# Mutations in a minibinder against a DUF2642 domain-containing protein

The target was a DUF2642 domain-containing protein from Lactobacillaceae, possibly one domain of the full protein. Its site comprised a face of β-strands, the neighbouring loops, and a C-terminal helix bearing adjacent tryptophans.

Target sequence: MDMEQLKPIEASILQAYELNCVVQLTLSDGRQPSGLIAAVNDHQLLLNQQAGVVNQVALDDVTAIDFLAQSWWQR

Starting design, a helical minibinder of 90 residues: MKKLKKIFLEAVEAAIKYPDDEEKLLSAQKPIFKKYMEEEKDEEKKEKLRAFILNVIYSLMGYSKEEIEKAEENADEIVDKYAKIFKIDD

This is the structural model for those sequences.
Amino acid sequence: MDMEQLKPIEASILQAYELNCVVQLTLSDGRQPSGLIAAVNDHQLLLNQQAGVVNQVALDDVTAIDFLAQSWWQR
Amino acid sequence: MKKLKKIFLEAVEAAIKYPDDEEKLLSAQKPIFKKYMEEEKDEEKKEKLRAFILNVIYSLMGYSKEEIEKAEENADEIVDKYAKIFKIDD
């Protein structure tokens, strides 16, 4: 899937997943969960929030994404 | 499965030494990561293995010492969960 077929936010999500970056997501209800994107498909992502917590997040619920890569693996 | 469990348990053993020090916990994981990435030559399997190892390490960073000990005890369940997420057969 090339970036021309994705909304900007979906492209950023895919980039974070491919680079194994830790992110903070902003959801449509105002929650801001943080974590490592463990998997992505056409409709949702799995967010690893540490301590064994992995939650499903609908891609349509994500309104913003912030990369936290400098606090994680590949600084 | 035996390989993934071995990797997981090595990560746990290294993590339990530094439950309060994120920087040292990560530093202890780097040699384990490098070993298994160098061992796997198939690019597609290597990418899935990379995802597995990094998600294991990231999960461990959020555990207390007691939770790390419980993760060791529950290794089979945790490894099976992540292997399914990353679609790894071994």

At each step, a script made one mutation in the running best, and the variant was compared with that design. All structures and outcomes were computed, and no affinity was measured.

## Helix 3 and the following loop

In step 1, predicted binding with N55Q held. Binder Asn55, in helix 3, lay against target Leu36 and Ala38 and hydrogen-bonded to target Asn48 through side chain and backbone. Glutamine kept these interactions, suggesting that the strand face could accommodate the same amide on a slightly longer side chain. The running best retained asparagine.

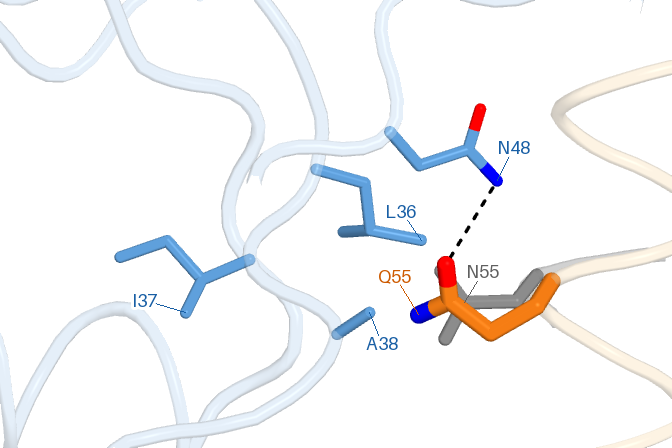
Binder N55Q beside target Leu36, Ala38 and Asn48, with the old side chain in gray, the new one in orange and target residues in blue. In every panel, a dashed line is a polar contact in that particular model; the text counts only contacts that most of the models share.

Step 2 concerned N55V: predicted binding worsened sharply. The variant could not be placed reliably on the target and was discarded. Valine cannot reproduce the side-chain hydrogen bond to target Asn48, and its β-branched shape suits helices poorly, either of which may have contributed.

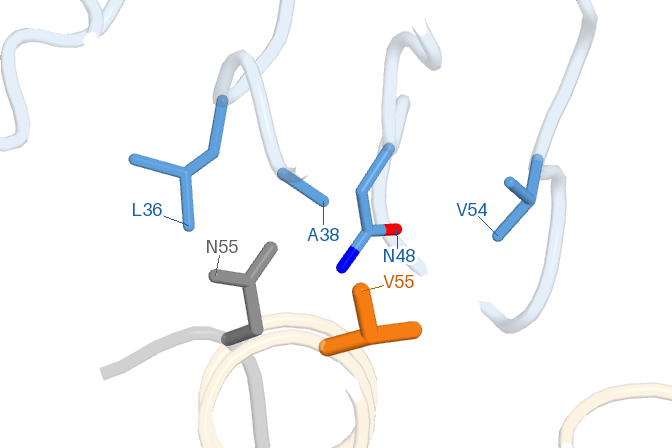
Binder N55V with target Leu36, Ala38, Asn48 and Val54.

For R50K in step 3, the prediction was a probable gain in affinity. Binder Arg50, in helix 3, had hydrogen-bonded to target Asn20, whereas lysine rested against target Trp73. Binder Gln29, Lys30 and Ile57 meanwhile lost their packing against that tryptophan. A flexible, positively charged chain suits an indole ring and may have allowed a better fit around the target's helix. R50K was carried forward.

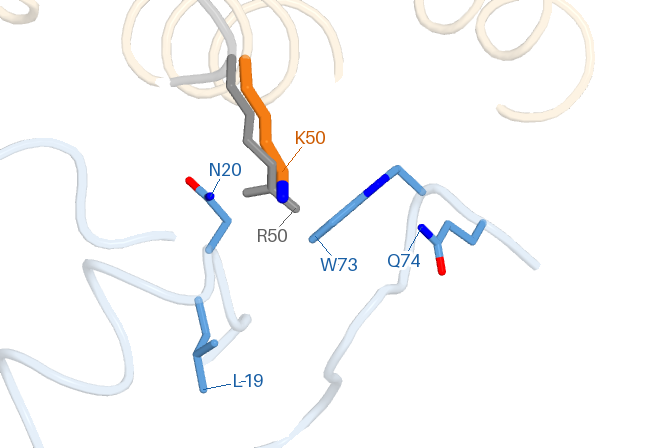
Binder R50K with target Leu19, Asn20, Trp73 and Gln74.

All told, the Y63M variant of step 4 was predicted to bind the target more strongly. Binder Tyr63, in the loop after helix 3, had touched target Ala51 and Gly52. Methionine touched only Ala51, while binder Tyr58 gained contact with target Gln49. The slimmer, more flexible side chain may have let the facing loops settle together more easily. Y63M joined R50K in the running best.

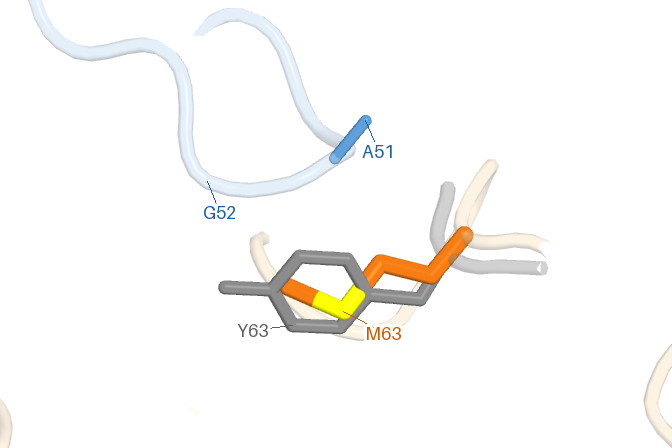
Binder Y63M beside target Ala51 and Gly52.

## Helix 2 and the target's tryptophans

Modelled binding after F33H, in step 5, was greatly reduced. Binder Phe33, in helix 2, had lain against target Trp72, but histidine met target Trp73 instead. Binder Gln29, Lys30 and Ile57 also regained the Trp73 contacts shed in step 3. The polar ring may have encouraged a less favorable arrangement around the tryptophans despite the added contacts, and it was not kept.

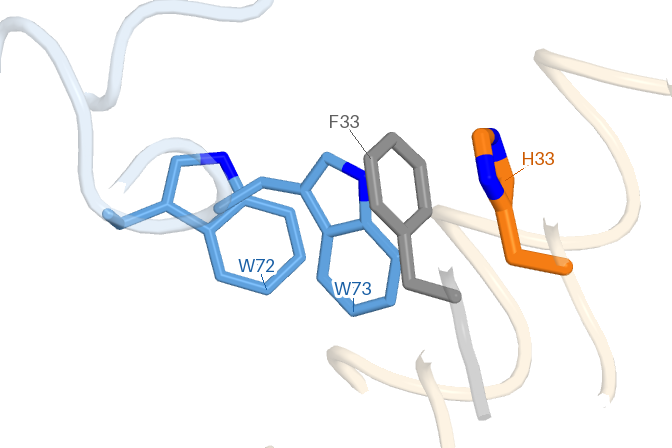
Binder F33H with target Trp72 and Trp73.

In predicted binding, the L26Y variant of step 6 was impaired. Binder Leu26, also in helix 2, had made a backbone hydrogen bond to target Trp72, which gave way to packing by the tyrosine. The larger ring may have displaced the backbone from its bonding position. Leucine stayed.

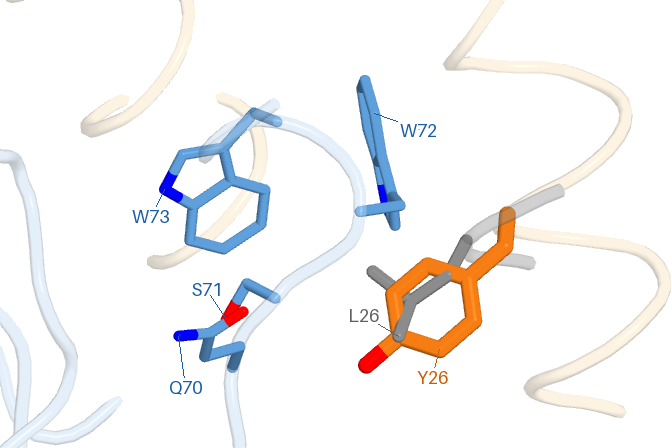
Binder L26Y with target Gln70, Ser71, Trp72 and Trp73.

In step 7, computed binding with Q29E held. Binder Gln29, in helix 2, had only grazed target Trp72, and glutamate made no lasting contact with the target. So marginal a position apparently tolerated a negative charge without profiting from it. The running best was unchanged.

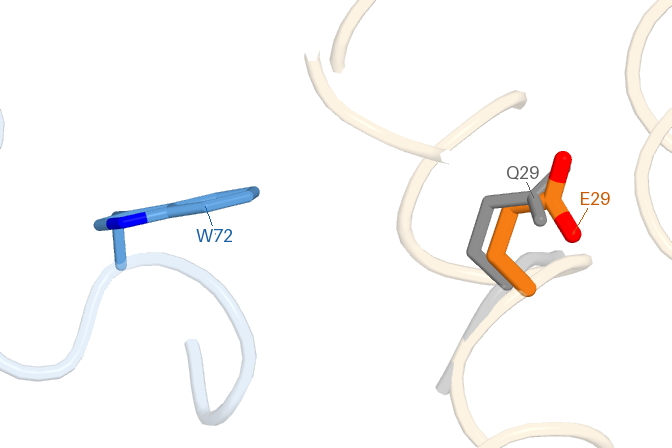
Binder Q29E near target Trp72.

## The strand face and its adjoining loop

Step 8 examined I85F: predicted binding worsened. In binder helix 4, Ile85 and its phenylalanine replacement both contacted target Leu46, but the mutation cost neighbouring binder Phe86 its contact with target Ala38. An additional aromatic ring may have crowded this hydrophobic patch, and isoleucine was retained.

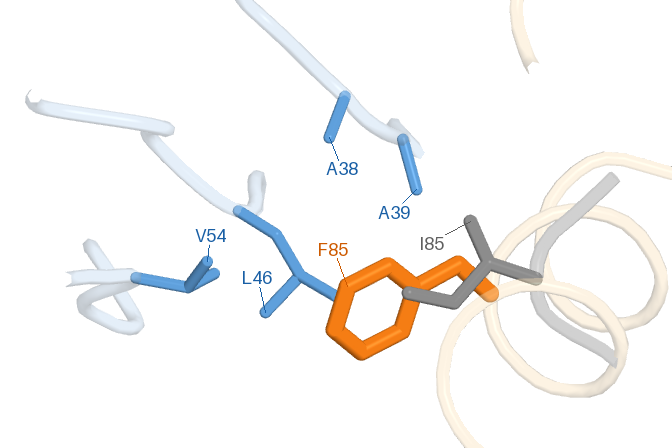
Binder I85F with target Ala38, Ala39, Leu46 and Val54.

For S59P in step 9, the prediction pointed to a large loss in affinity. Binder Ser59, near the end of helix 3, had hydrogen-bonded to target Asn48 and paired its backbone with those of target Ala51 and Gly52. The proline variant had no dependable bound arrangement and was dropped. Proline lacks both a hydroxyl and a backbone NH, and its ring probably distorted the helix where it met the target's loop.

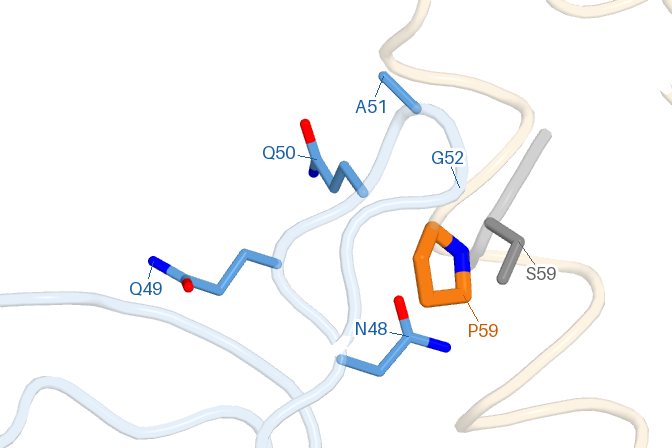
Binder S59P, laid onto the earlier design's pose, with target Asn48, Ala51 and Gly52.

Overall, the N55R variant of step 10 was expected to bind the target far more weakly. Its position on the target was uncertain, so new contacts could not be assigned. Long, charged arginine probably fitted poorly where binder Asn55 had met target Leu36, Ala38 and Asn48. Together with the glutamine and valine results, this suggested a preference for a neutral amide, and asparagine remained.

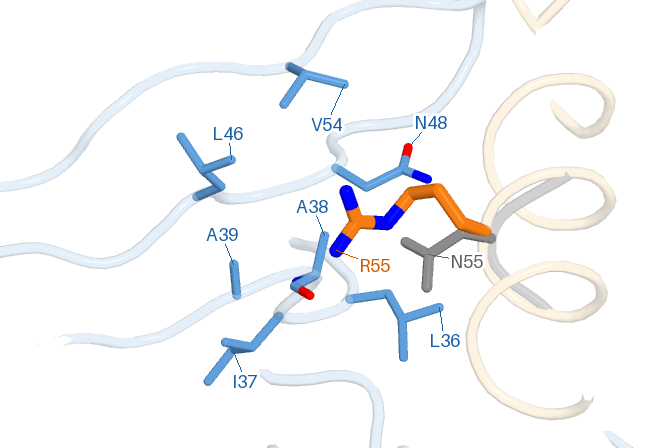
Binder N55R, overlaid on the earlier design's pose, with target Leu36, Ala38, Leu46 and Asn48.

Computed binding after Y58H, in step 11, was much reduced. Binder Tyr58, in helix 3, had spread across target Val22, Gly35, Leu36, Asn48, Gln49, Gln50, Gln70 and Trp73. Histidine added a hydrogen bond to the backbone of target Asn48 but no longer reached Gly35, Gln49, Gln70 or Trp73. That bond apparently could not replace the broad coverage of the larger ring, and tyrosine was kept.

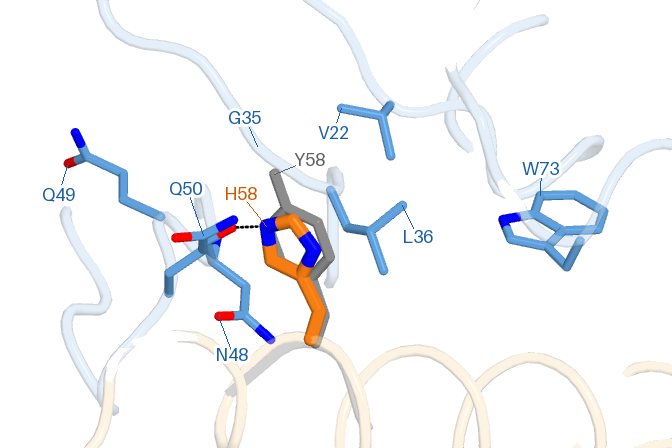
Binder Y58H among target Val22, Gly35, Leu36, Asn48, Gln49, Gln50 and Trp73.

## Helices 2 and 3 across the site

In terms of predicted binding, the F33T variant of step 12 was unchanged. Threonine gave up the contact between binder Phe33 and target Trp72, while binder Ile57 and Tyr58 lost target Trp72 and Gln49, respectively. In exchange, binder Gln29 and Lys30 hydrogen-bonded to the backbones of target Trp73 and Gln74, and binder Ile85 reached target Ala38. These changes may have cancelled out, so losing phenylalanine alone did not explain the earlier histidine result. The running best kept Phe33.

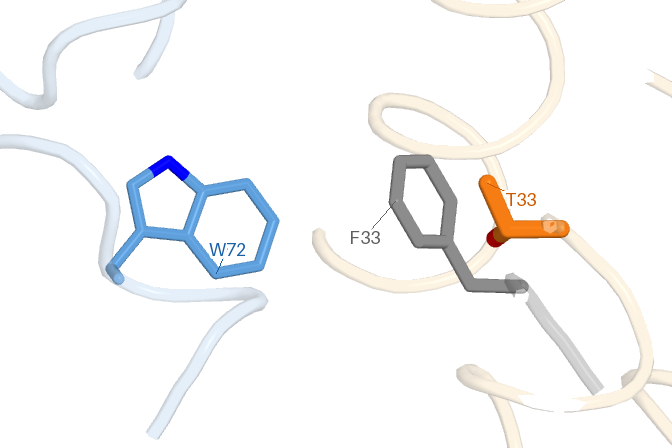
Binder F33T near target Trp72.

In step 13, modelled binding with S59A worsened. Alanine preserved the backbone pairing with target Ala51 and Gly52 but lost serine's hydrogen bond to target Asn48, and binder Asn55 lost contact with target Ala38. The small hydroxyl group may have helped seat helix 3 on the strands in this design. Serine stayed.

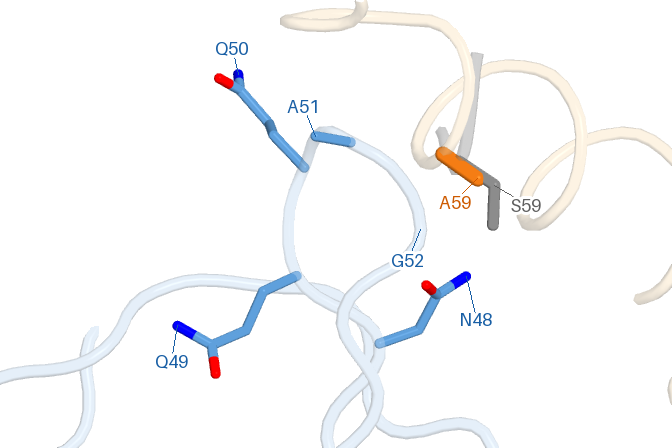
Binder S59A with target Asn48, Gln50, Ala51 and Gly52.

Step 14 tested L54W: predicted binding worsened greatly. Like binder Leu54 in helix 3, tryptophan contacted target Asn20 and Trp73, and binder Ile57 gained a contact with Trp73 as well. The contacts did not explain the loss, although the indole may have been too bulky for this space. The mutation was discarded.

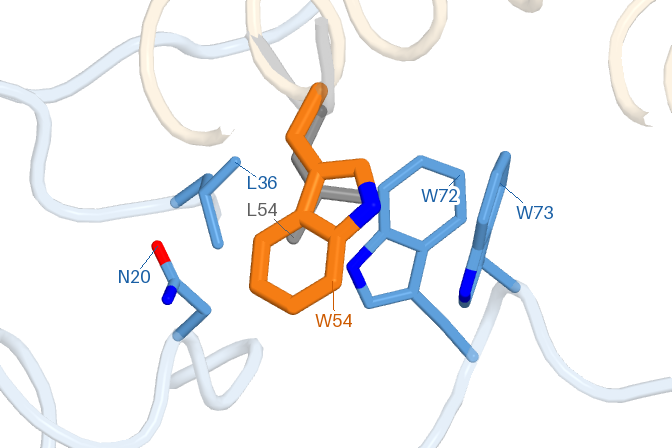
Binder L54W with target Asn20, Leu36, Trp72 and Trp73.

## Helix 4 and the end of helix 3

For Y82W in step 15, the computed outcome was a likely gain in affinity. Binder Tyr82, in helix 4, had only brushed target Asn48 and Val54, whereas tryptophan settled against target Ala38 and Val54. The larger ring probably covered these nonpolar strand residues well enough to outweigh the loss of the hydrogen bond between binder Ser59 and target Asn48. Y82W was carried forward with R50K/Y63M.

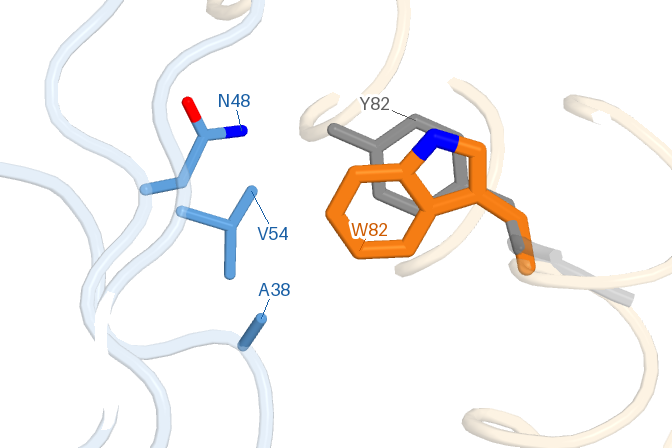
Binder Y82W with target Ala38, Asn48 and Val54.

On balance, the S59Q variant of step 16 was predicted to bind the target far more weakly. Binder Ser59 had paired backbone to backbone with target Ala51 and Gly52, and glutamine kept this pairing only with Ala51. It also pressed against target Asn48, Gln50 and Gly52, and hydrogen-bonded to Asn48 and the backbones of Gly52 and Val53.

Elsewhere, binder Leu26, Gln29 and Lys30 gained contact with target Trp73, while binder Lys50 lost it. Binder Lys30 also lost its bond to the backbone of target Arg75, and binder Tyr58 left target Gln49. Accommodating the longer side chain may have shifted the whole interface, and serine was retained.

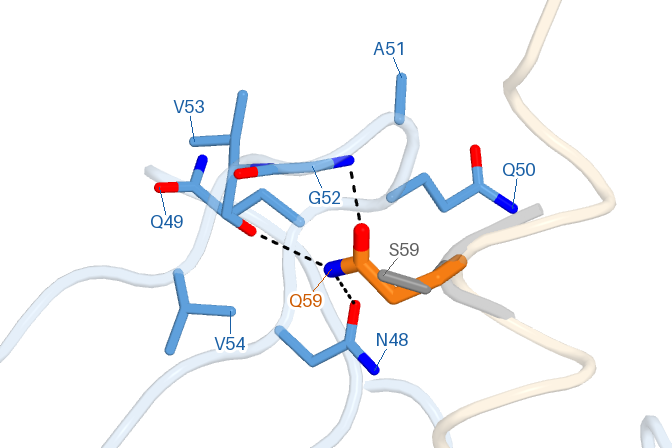
Binder S59Q with target Asn48, Gln50, Ala51, Gly52 and Val53.

Predicted binding after I68L, in step 17, was reduced. Neither side chain at this position in binder helix 4 touched the target consistently, so the contacts offered no explanation. An indirect effect on the binder's own packing was possible. Isoleucine was kept.

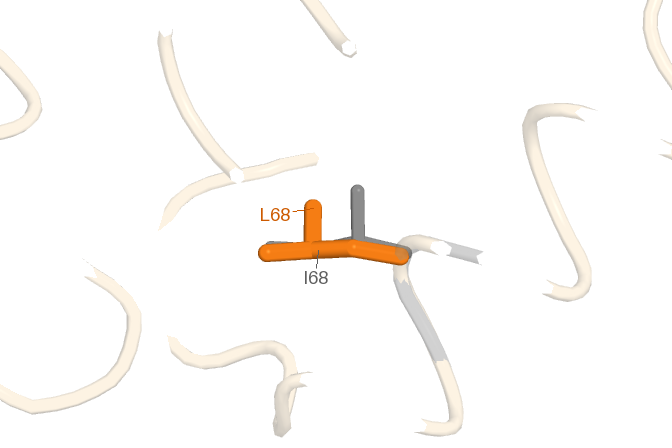
Binder I68L, with no target residue close enough to be drawn.

## The complex and the target's preferences

The best design overall was R50K/Y63M/Y82W. It was predicted to bind far better than the starting design, and its interface was modelled with confidence.

Final sequence: MKKLKKIFLEAVEAAIKYPDDEEKLLSAQKPIFKKYMEEEKDEEKKEKLKAFILNVIYSLMGMSKEEIEKAEENADEIVDKWAKIFKIDD

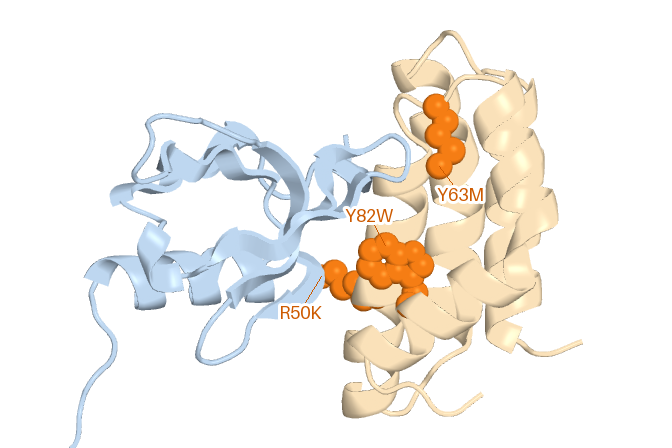
The whole final complex, with the target in pale blue, the binder in pale orange and the side chains of R50K/Y63M/Y82W as orange spheres.

The predictions favored an interface centered on binder helix 3. It called for a neutral amide at position 55 to bond with target Asn48, and a broad tyrosine ring at 58 to cover the strands. Serine was preferred at binder position 59, where the backbone paired with target Ala51 and Gly52. Beside target Trp73, the binder did better with leucine than tryptophan at 54, and with lysine than arginine at 50.

Around this center, the predictions favored flexible methionine at binder position 63 against target Ala51, and tryptophan at 82 over target Ala38 and Val54. Aliphatic residues were preferred to aromatic ones at binder positions 26 and 85, facing target Trp72 and Leu46. Binder position 29 tolerated glutamate, and 33 tolerated threonine.

The binder mutations most strongly disfavored were valine or arginine at 55, proline or glutamine at 59, histidine at 33 or 58, and tryptophan at 54. Alanine at 59 and leucine at 68 carried smaller predicted costs. Added bulk helped where a side chain had scarcely reached the nonpolar strand face, but it was usually unfavorable where the binder already fitted closely.